The starting design is a nanobody directed at a putative Se/S carrier protein-like domain-containing protein from Eubacteriales. It lies across a helix, a strand and a loop of the target, making contact mostly through CDR2 and CDR3. All structures and binding effects described here are inferred by computation, not observed.

Target sequence: MKNYYILFANYTEGLLLHDLLKANGHKARISPTPRTIQGSVPCGMSLLVKEEDIEGVKACIEENKAVYHDIVETECLIKSDRNKFC

Starting nanobody: QVQLVESGGGLVQAGGSLRLSCAASGRISSDNDMAWFRQAPGKEREFVAAVFSDGDTLYADSVKGRFTISRDNAKNTVFLQMNSLKPEDTAVYYCAADRDGYISYYYDDYDYWGQGTQVTVSS

Predicted structure:
């Protein structure tokens, strides 16, 4: 099952999107960002979205012009080797 | 079958300390991220702190610097060390887990809850 990590330039962007998604009935979870996918992004906060929810989440992001850095698809859950929150 | 059991609550004077424990059993494993919530009378349950399976932590602004969350994976137990307690911290404290082992600061995203432990801070 595929999983999606939404990355942010800063903590405020992550919290704002989490609130927006919740208000619109979309399921997203707070996760420290896996080191393997964080790249050069300075914030270690991400939102984790499951495959079944990602299309609704993307639509909500587009409709509201929400700010994020990237959405990274992974084949499995990553529960270790994650960065600290910013 | 999942069980979460809180303990360590009680009555304490303002400025005092308490340590809460949450023993997890059943399908809850060391891979689950775990959270503490609290509920004051007449209010919704609010997020207090979370500990992730890799040891990272997250705190509500109202408790940051005063509370420390930790876990002992060998005992499948989560702790909340509460220092510099204030009357505003008076609440029933609950530990919580999501079915898939994730964190949200919204209480209605969690599937498993303990029965709660009362913390009362007198002035």
């Amino acid at each position: 099952m595929k999983n999606y990590y939404i990355l942010f330039a800063n903590y405020t962007e992550g919290l704002l999107l989490h609130d927006l998604l919740k208000a619109n009935g979309h399921k997203a979870r707070i996760s420290p960002t896996p080191r393997t996918i964080q790249g050069s992004v300075p914030c270690g906060m991400s939102l984790l979205v499951k495959e079944e929810d990602i299309e609704g989440v993307k639509a909500c992001i587009e409709e509201n012009k929400a700010v994020y850095h990237d959405i990274v698809e992974t084949e499995c859950l990553i529960k270790s080797d994650r960065n600290k929150f910013c | 079958q999942v069980q979460l059991v809180e303990s360590g609550g009680g009555l304490v004077q303002a400025g005092g300390s308490l340590r809460l424990s949450c023993a997890a059993s059943g399908r809850i494993s060391s891979d689950n991220d775990m959270a503490w919530f609290r509920q004051a009378p007449g209010k919704e349950r609010e997020f207090v702190a979370a500990v992730f399976s890799d040891g990272d932590t997250l705190y509500a602004d109202s408790v940051k610097g005063r509370f420390t969350i930790s876990r002992d994976n060998a005992k499948n137990t989560v702790f909340l060390q509460m220092n510099s307690l204030k009357p505003e911290d008076t609440a029933v404290y609950y530990c919580a887990a999501d079915r898939d082992g994730y964190i949200s600061y919204y209480y209605d995203d969690y599937d498993y809850w303990g029965q709660g432990t009362q913390v009362t801070v007198s002035s």

Residues are numbered sequentially along each chain, without an antibody numbering scheme. In CDR3, Ile103 forms a backbone-to-backbone hydrogen bond with the target's strand residue Ile30, while Tyr105 and Tyr106 rest on the helix around target His18. The same CDR's Asp98, Asp100, Asp108 and Asp109 form salt bridges among target Lys22, Arg29 and Lys50. In CDR2, Phe52 and Leu58 cover a nonpolar patch including target Ile30 and Phe85. Asp54, along with Asp33 of CDR1, pairs with Arg82 in the target's loop.

Tyr102Gly/Tyr106His, both in CDR3, makes the modelled interaction stronger. Tyr102 lies against target Arg29, Leu48, Leu77 and Lys79, whereas glycine only grazes Arg29 and Ile30. His106 keeps the tyrosine's hydrogen bond to target Asp19 and its contact with Lys22, though not that with His18. The binder's Phe52 also reaches target Ser31. Glycine may let the backbone settle more easily beside the strand, but neither replacement is tested alone, so the credit cannot be assigned. The double mutant becomes the running best.

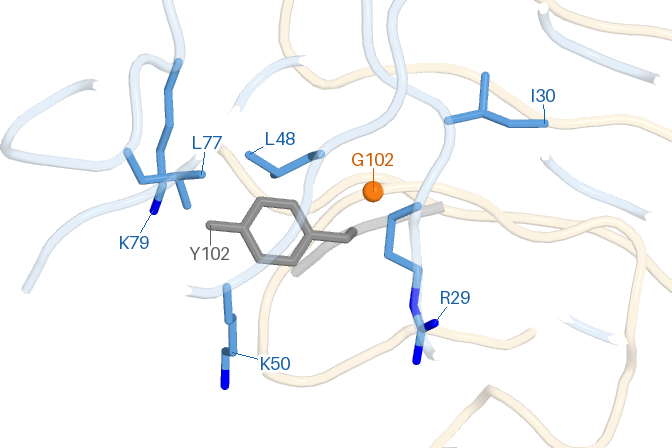
Tyr102Gly near target Arg29, Ile30, Leu48, Leu77 and Lys79, with the old residue in gray, the new one in orange and the target's residues in blue. These views use one predicted model apiece and draw its polar contacts as dashes; the text goes by what most predictions agree on, which may be fewer bonds.

With Ile103Ala in CDR3, the modelled interaction gets much weaker, and the nanobody can no longer be placed reliably. Ile103 bonds to target Ile30 through its backbone, which alanine could also do in principle. The larger nonpolar side chain may therefore help hold that backbone in position. Isoleucine stays.

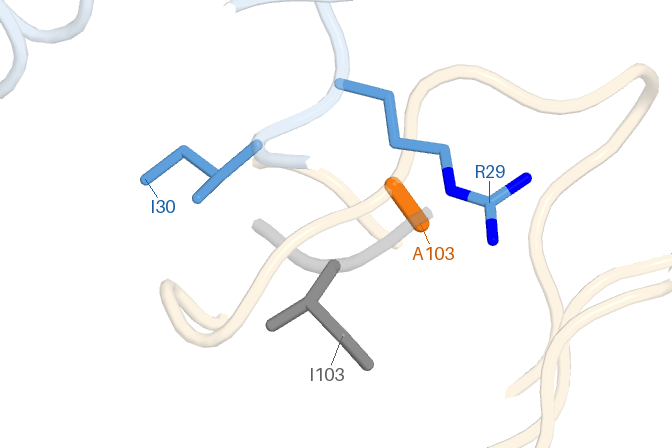
Ile103Ala beside target Arg29 and Ile30.

Asp56Leu in CDR2 greatly strengthens the modelled interaction. In the running best, the aspartate leans only on target Lys84, while leucine spans Pro32, Arg82 and Lys84. Although arginine and lysine have charged tips, their stems are hydrocarbon, and together with the proline ring they plausibly form a good seat for a nonpolar group. Leu56 is carried forward.

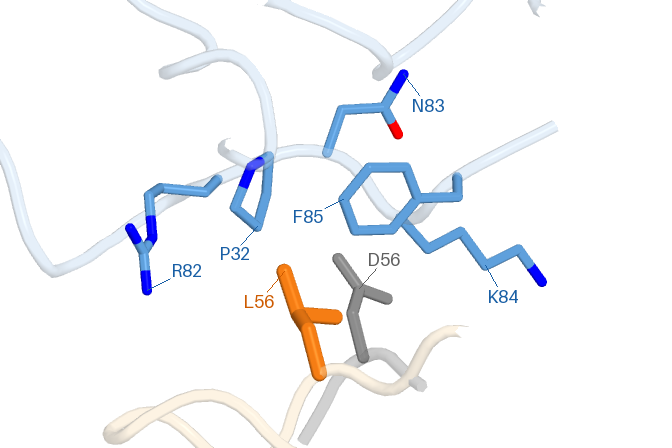
Asp56Leu among target Pro32, Arg82, Asn83, Lys84 and Phe85.

Ser104Met in CDR3 leaves the modelled interaction far weaker. Serine hydrogen-bonds to His18 on the target's helix, and the mutant has no dependable binding arrangement. Methionine lacks the hydroxyl and needs more room, and either difference could be responsible. The running best is unchanged.

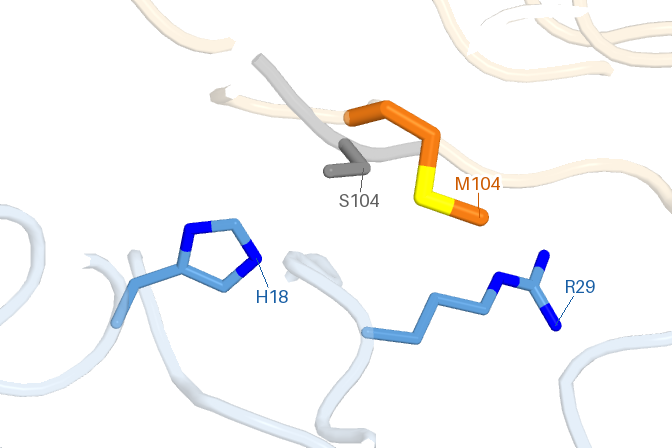
Ser104Met near target His18 and Arg29.

For Asp54Glu in CDR2, the modelled interaction weakens sharply. Glutamate retains the salt bridge to target Arg82 and also lies against that residue. The binder's Asp33 and Ser53 gain polar contacts with Arg82, and its Asp98 meets target Arg29. However, Leu56 loses its contact with Arg82, and the binder's Asp100 loses a salt bridge to target Lys27. The extra methylene may hold the arginine in a position less suited to the leucine, though the contacts alone do not explain so large a drop. Asp54 is kept.

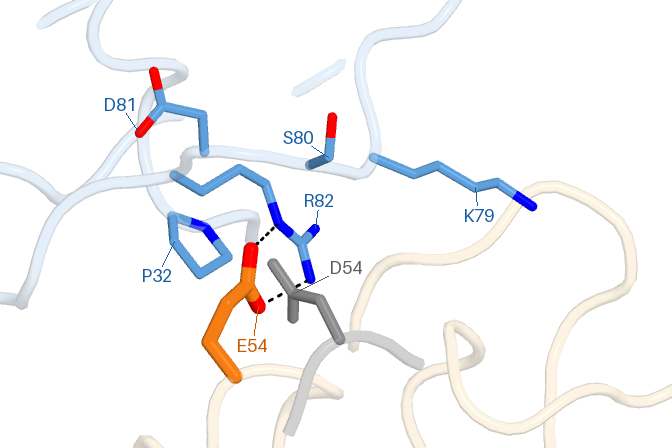
Asp54Glu with target Pro32, Lys79, Ser80, Asp81 and Arg82.

Ser104Ile also gives a much weaker modelled interaction and is set aside. Serine's hydrogen bond to target His18 gives way to an uncertain placement of the whole nanobody. A branched side chain thus fares like the flexible methionine, suggesting that this CDR3 site needs something small, polar or both.

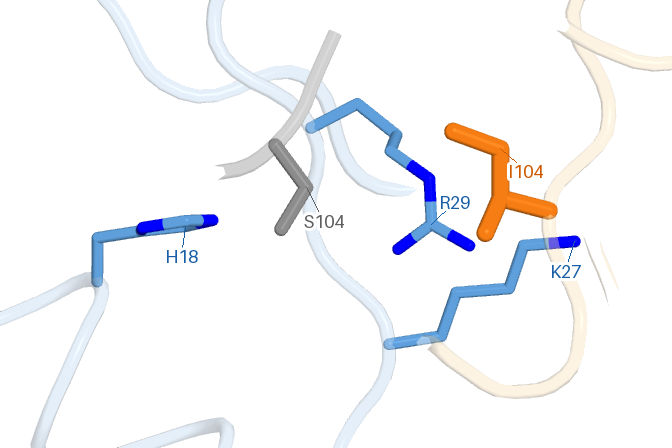
Ser104Ile laid onto the earlier design's pose, near target His18, Lys27 and Arg29.

Under Ile103Thr, the modelled interaction falls steeply. No trustworthy complex emerges, so the backbone pairing with target Ile30 cannot be confirmed. Threonine branches at the same carbon as isoleucine but is smaller and polar. Taken with alanine, this suggests that nonpolar bulk matters and branching alone is insufficient. The running best retains Ile103.

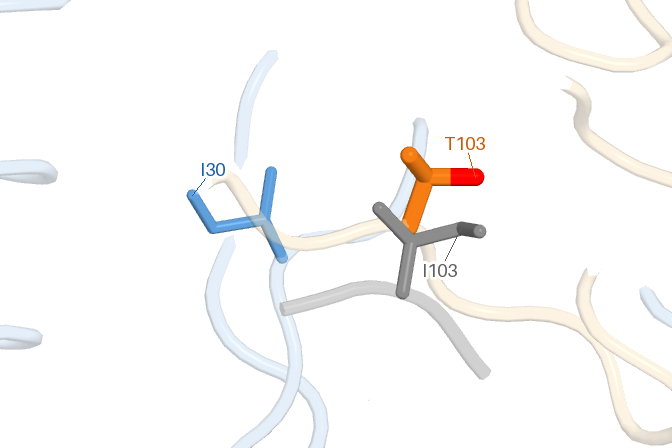
Ile103Thr next to target Ile30.

Asp54Ser weakens the modelled interaction greatly. The salt bridge to target Arg82 disappears, and serine finds no lasting partner. The losses spread along CDR2, as Leu56 parts from Arg82 and Leu58 from target Tyr11 and Phe85. Aspartate's particular fit to the arginine appears to support the neighbouring nonpolar contacts, and it remains in place.

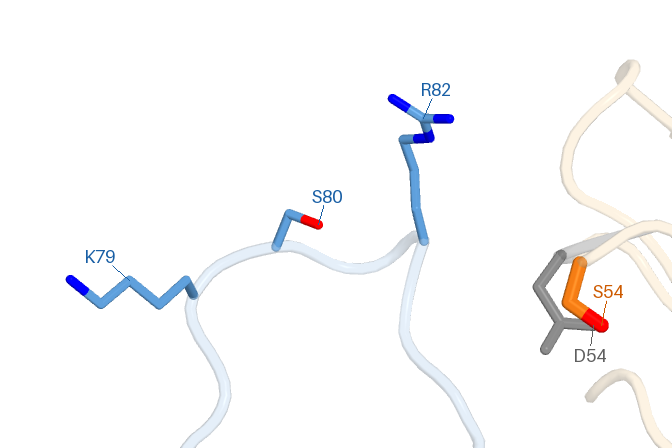
Asp54Ser near target Lys79, Ser80 and Arg82.

The Leu56Ser mutant has a far weaker modelled interaction and is dropped. Where leucine covers target Pro32, Arg82 and Lys84, serine just brushes Pro32, and the binder's Leu58 also loses target Phe85. Since neutral serine and charged aspartate both trail leucine, its advantage probably comes from filling this nonpolar seat, beyond simply removing a charge.

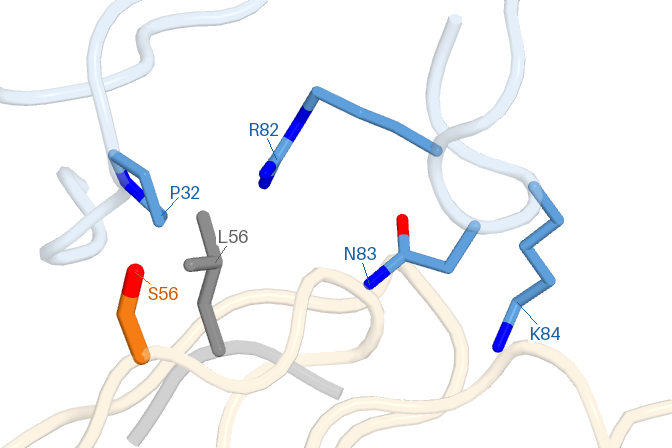
Leu56Ser facing target Pro32, Arg82, Asn83 and Lys84.

After Asp109Gly in CDR3, the modelled interaction is much weaker. Aspartate sits against target Lys22 and Arg29 and forms salt bridges to both, while the glycine mutant settles into no convincing pose. The replacement removes an acid from a basic patch and may also loosen the CDR. It is not adopted.

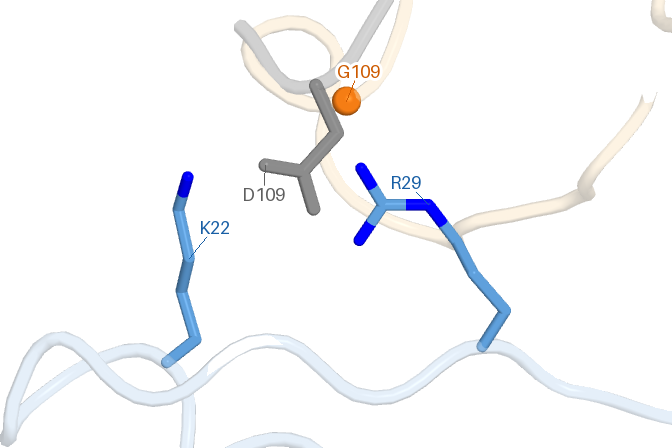
Asp109Gly laid onto the earlier design's pose, beside target Lys22 and Arg29.

Asp54Asn brings a large loss of strength to the modelled interaction. Asparagine is close to aspartate in shape but cannot form the salt bridge to target Arg82, and it only skims Pro32. The nanobody shifts, gaining contacts from Leu58 to target Met45 and from Asp100 to target Lys27. Meanwhile Phe52 leaves target Phe85, and Leu56 leaves target Arg82 and Lys84. Together with glutamate and serine, this suggests that position 54 needs both the charge and the short reach of aspartate, which stays.

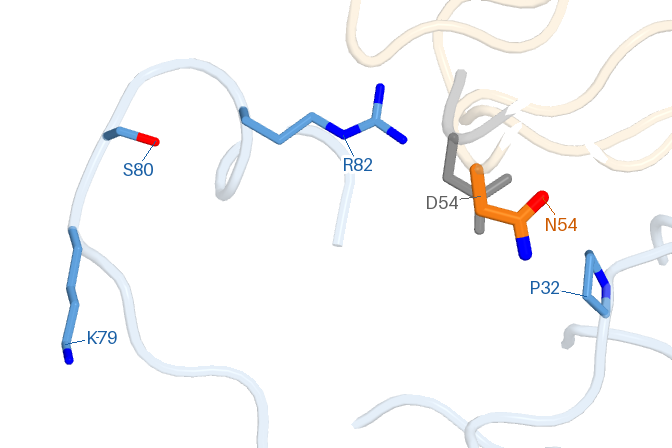
Asp54Asn near target Pro32, Lys79, Ser80 and Arg82.

With Arg99Glu in CDR3, the modelled interaction gets stronger. Neither residue has a persistent contact with the target, so the contacts offer no explanation. A more negative CDR3 might suit this basic surface at a distance, or the loop's own shape might benefit. This mutant is the new running best.

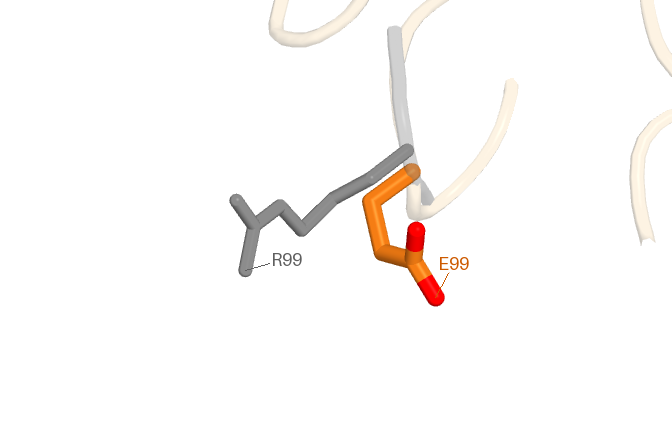
Arg99Glu, with no target residue close enough to be drawn.

Asp109Glu strengthens the modelled interaction as well. Glutamate keeps the salt bridge and backbone hydrogen bond to target Arg29, though it no longer lies along that residue. It still touches target Lys22, now without a salt bridge. The binder's Gly102 gains a backbone hydrogen bond to Arg29. Given the glycine result at 109, an acid seems useful here, and a longer one may let CDR3 sit better around the arginine. Glu109 joins the running best.

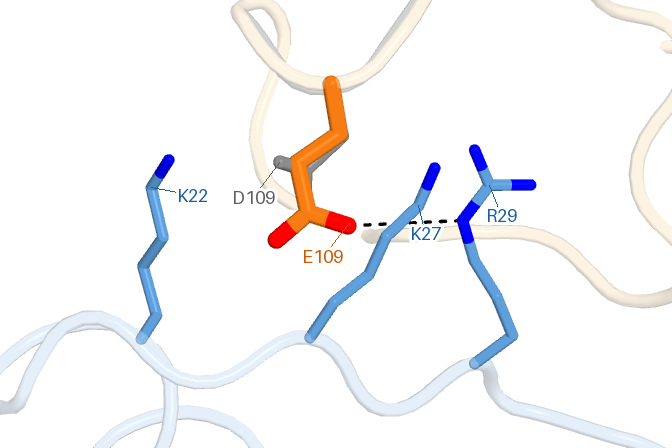
Asp109Glu with target Lys22, Lys27 and Arg29.

Leu56Gln/Tyr105Val, spanning CDR2 and CDR3, makes the modelled interaction far weaker. Gln56 still meets target Pro32 and Lys84 and adds a hydrogen bond to the backbone of Asn83, but loses Arg82. Val105 preserves only the backbone hydrogen bond to target His18, giving up tyrosine's hydrogen bond to Tyr11 and its contacts with Leu15 and Ile30. The binder's Leu58 picks up target Ile30. Both replaced sites lose nonpolar contact, so either or both could be responsible, and neither replacement is kept.

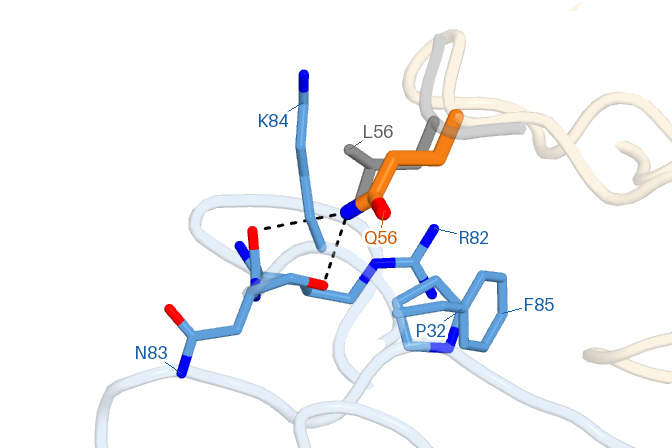
Leu56Gln among target Pro32, Arg82, Asn83, Lys84 and Phe85.

For Ile103Asp, the modelled interaction is again much weaker, with no reliable placement of the nanobody. In the running best, Ile103 both pairs with the backbone of target Ile30 and nestles against that residue. Aspartate would put a charge at this nonpolar contact. As with alanine and threonine, the likely cost is the loss of hydrophobic bulk, so isoleucine remains.

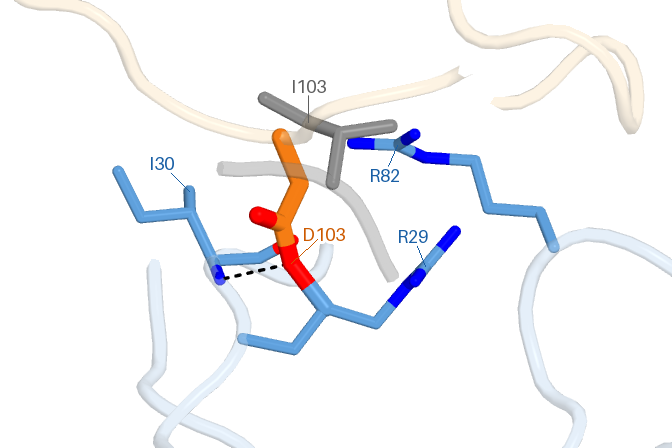
Ile103Asp near target Arg29, Ile30 and Arg82.

Asp54Asn, now in the design carrying Glu99 and Glu109, once more weakens the modelled interaction greatly. The bridge to target Arg82 gives way to a glancing contact with Pro32, and the nanobody moves. Phe52 loses target Phe85, Leu56 loses target Arg82, and Asp31 in CDR1 loses its backbone hydrogen bond to target Lys79. The CDR3 replacements evidently do not make Asp54 dispensable, and the running best stands.

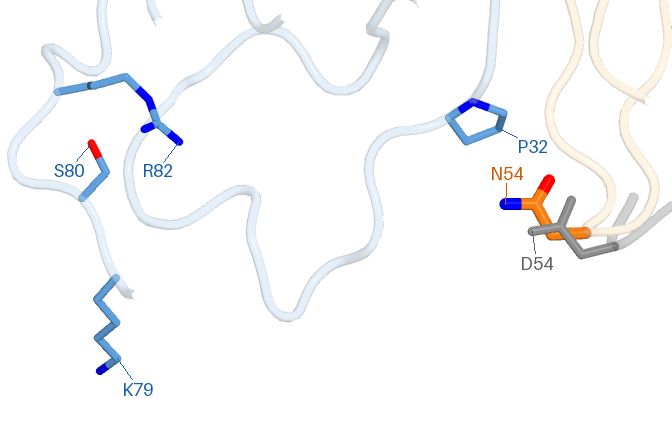
Asp54Asn in the updated design, with target Pro32, Lys79, Ser80 and Arg82.

Asp54Trp/Tyr105Ile yields a far weaker modelled interaction. Tryptophan lies against target Pro32 and Ser80 and hydrogen-bonds to the Ser80 backbone, but the Arg82 salt bridge is gone, as is Leu56's contact with that arginine. Ile105 touches only target His18, losing tyrosine's hydrogen bonds and its contacts with Leu15 and Ile30. Every other replacement of Asp54 is costly on its own, so this pair says little about position 105 by itself. The mutant is discarded.

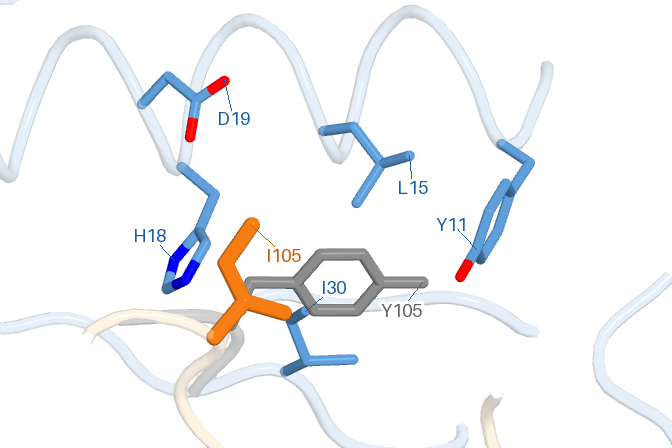
Tyr105Ile near target Tyr11, Leu15, His18, Asp19 and Ile30.

The best design overall carries Asp56Leu/Arg99Glu/Tyr102Gly/Tyr106His/Asp109Glu. Its modelled interaction is far stronger than that of the start, and its interface is predicted with confidence.

Final nanobody: QVQLVESGGGLVQAGGSLRLSCAASGRISSDNDMAWFRQAPGKEREFVAAVFSDGLTLYADSVKGRFTISRDNAKNTVFLQMNSLKPEDTAVYYCAADEDGGISYHYDEYDYWGQGTQVTVSS

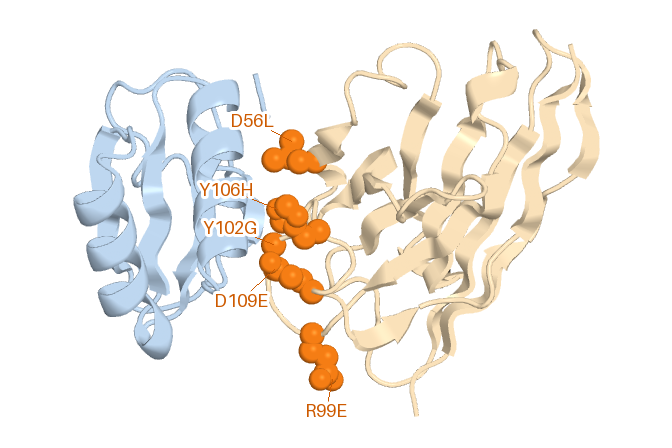
The whole final complex, with the target in pale blue, the binder in pale orange and the side chains that differ from the start as orange spheres.

Against this target, the predictions favor well-fitted nonpolar contacts flanked by precisely placed acids. In CDR3, they favor isoleucine at 103 against target Ile30, a small polar serine at 104 for target His18, and an acid at 109, preferably glutamate, for target Arg29. Tyr105 links target Tyr11, Leu15, His18 and Ile30 and looks worth keeping, although it is only replaced in double mutants. Gly102 and His106 are favored as a pair, and Glu99 helps without direct contact. Binder Asp98, Asp100 and Asp108 supply further salt bridges but remain untested.

In CDR2, the predictions favor aspartate at 54 for target Arg82, and leucine at 56 over target Pro32 and the stems of Arg82 and Lys84, with the untested Phe52 and Leu58 covering target Phe85. They argue against small or polar residues at 56 and 103, bulky nonpolar ones at 104, removing the acid at 109, and replacing Asp54 even with its closest relatives.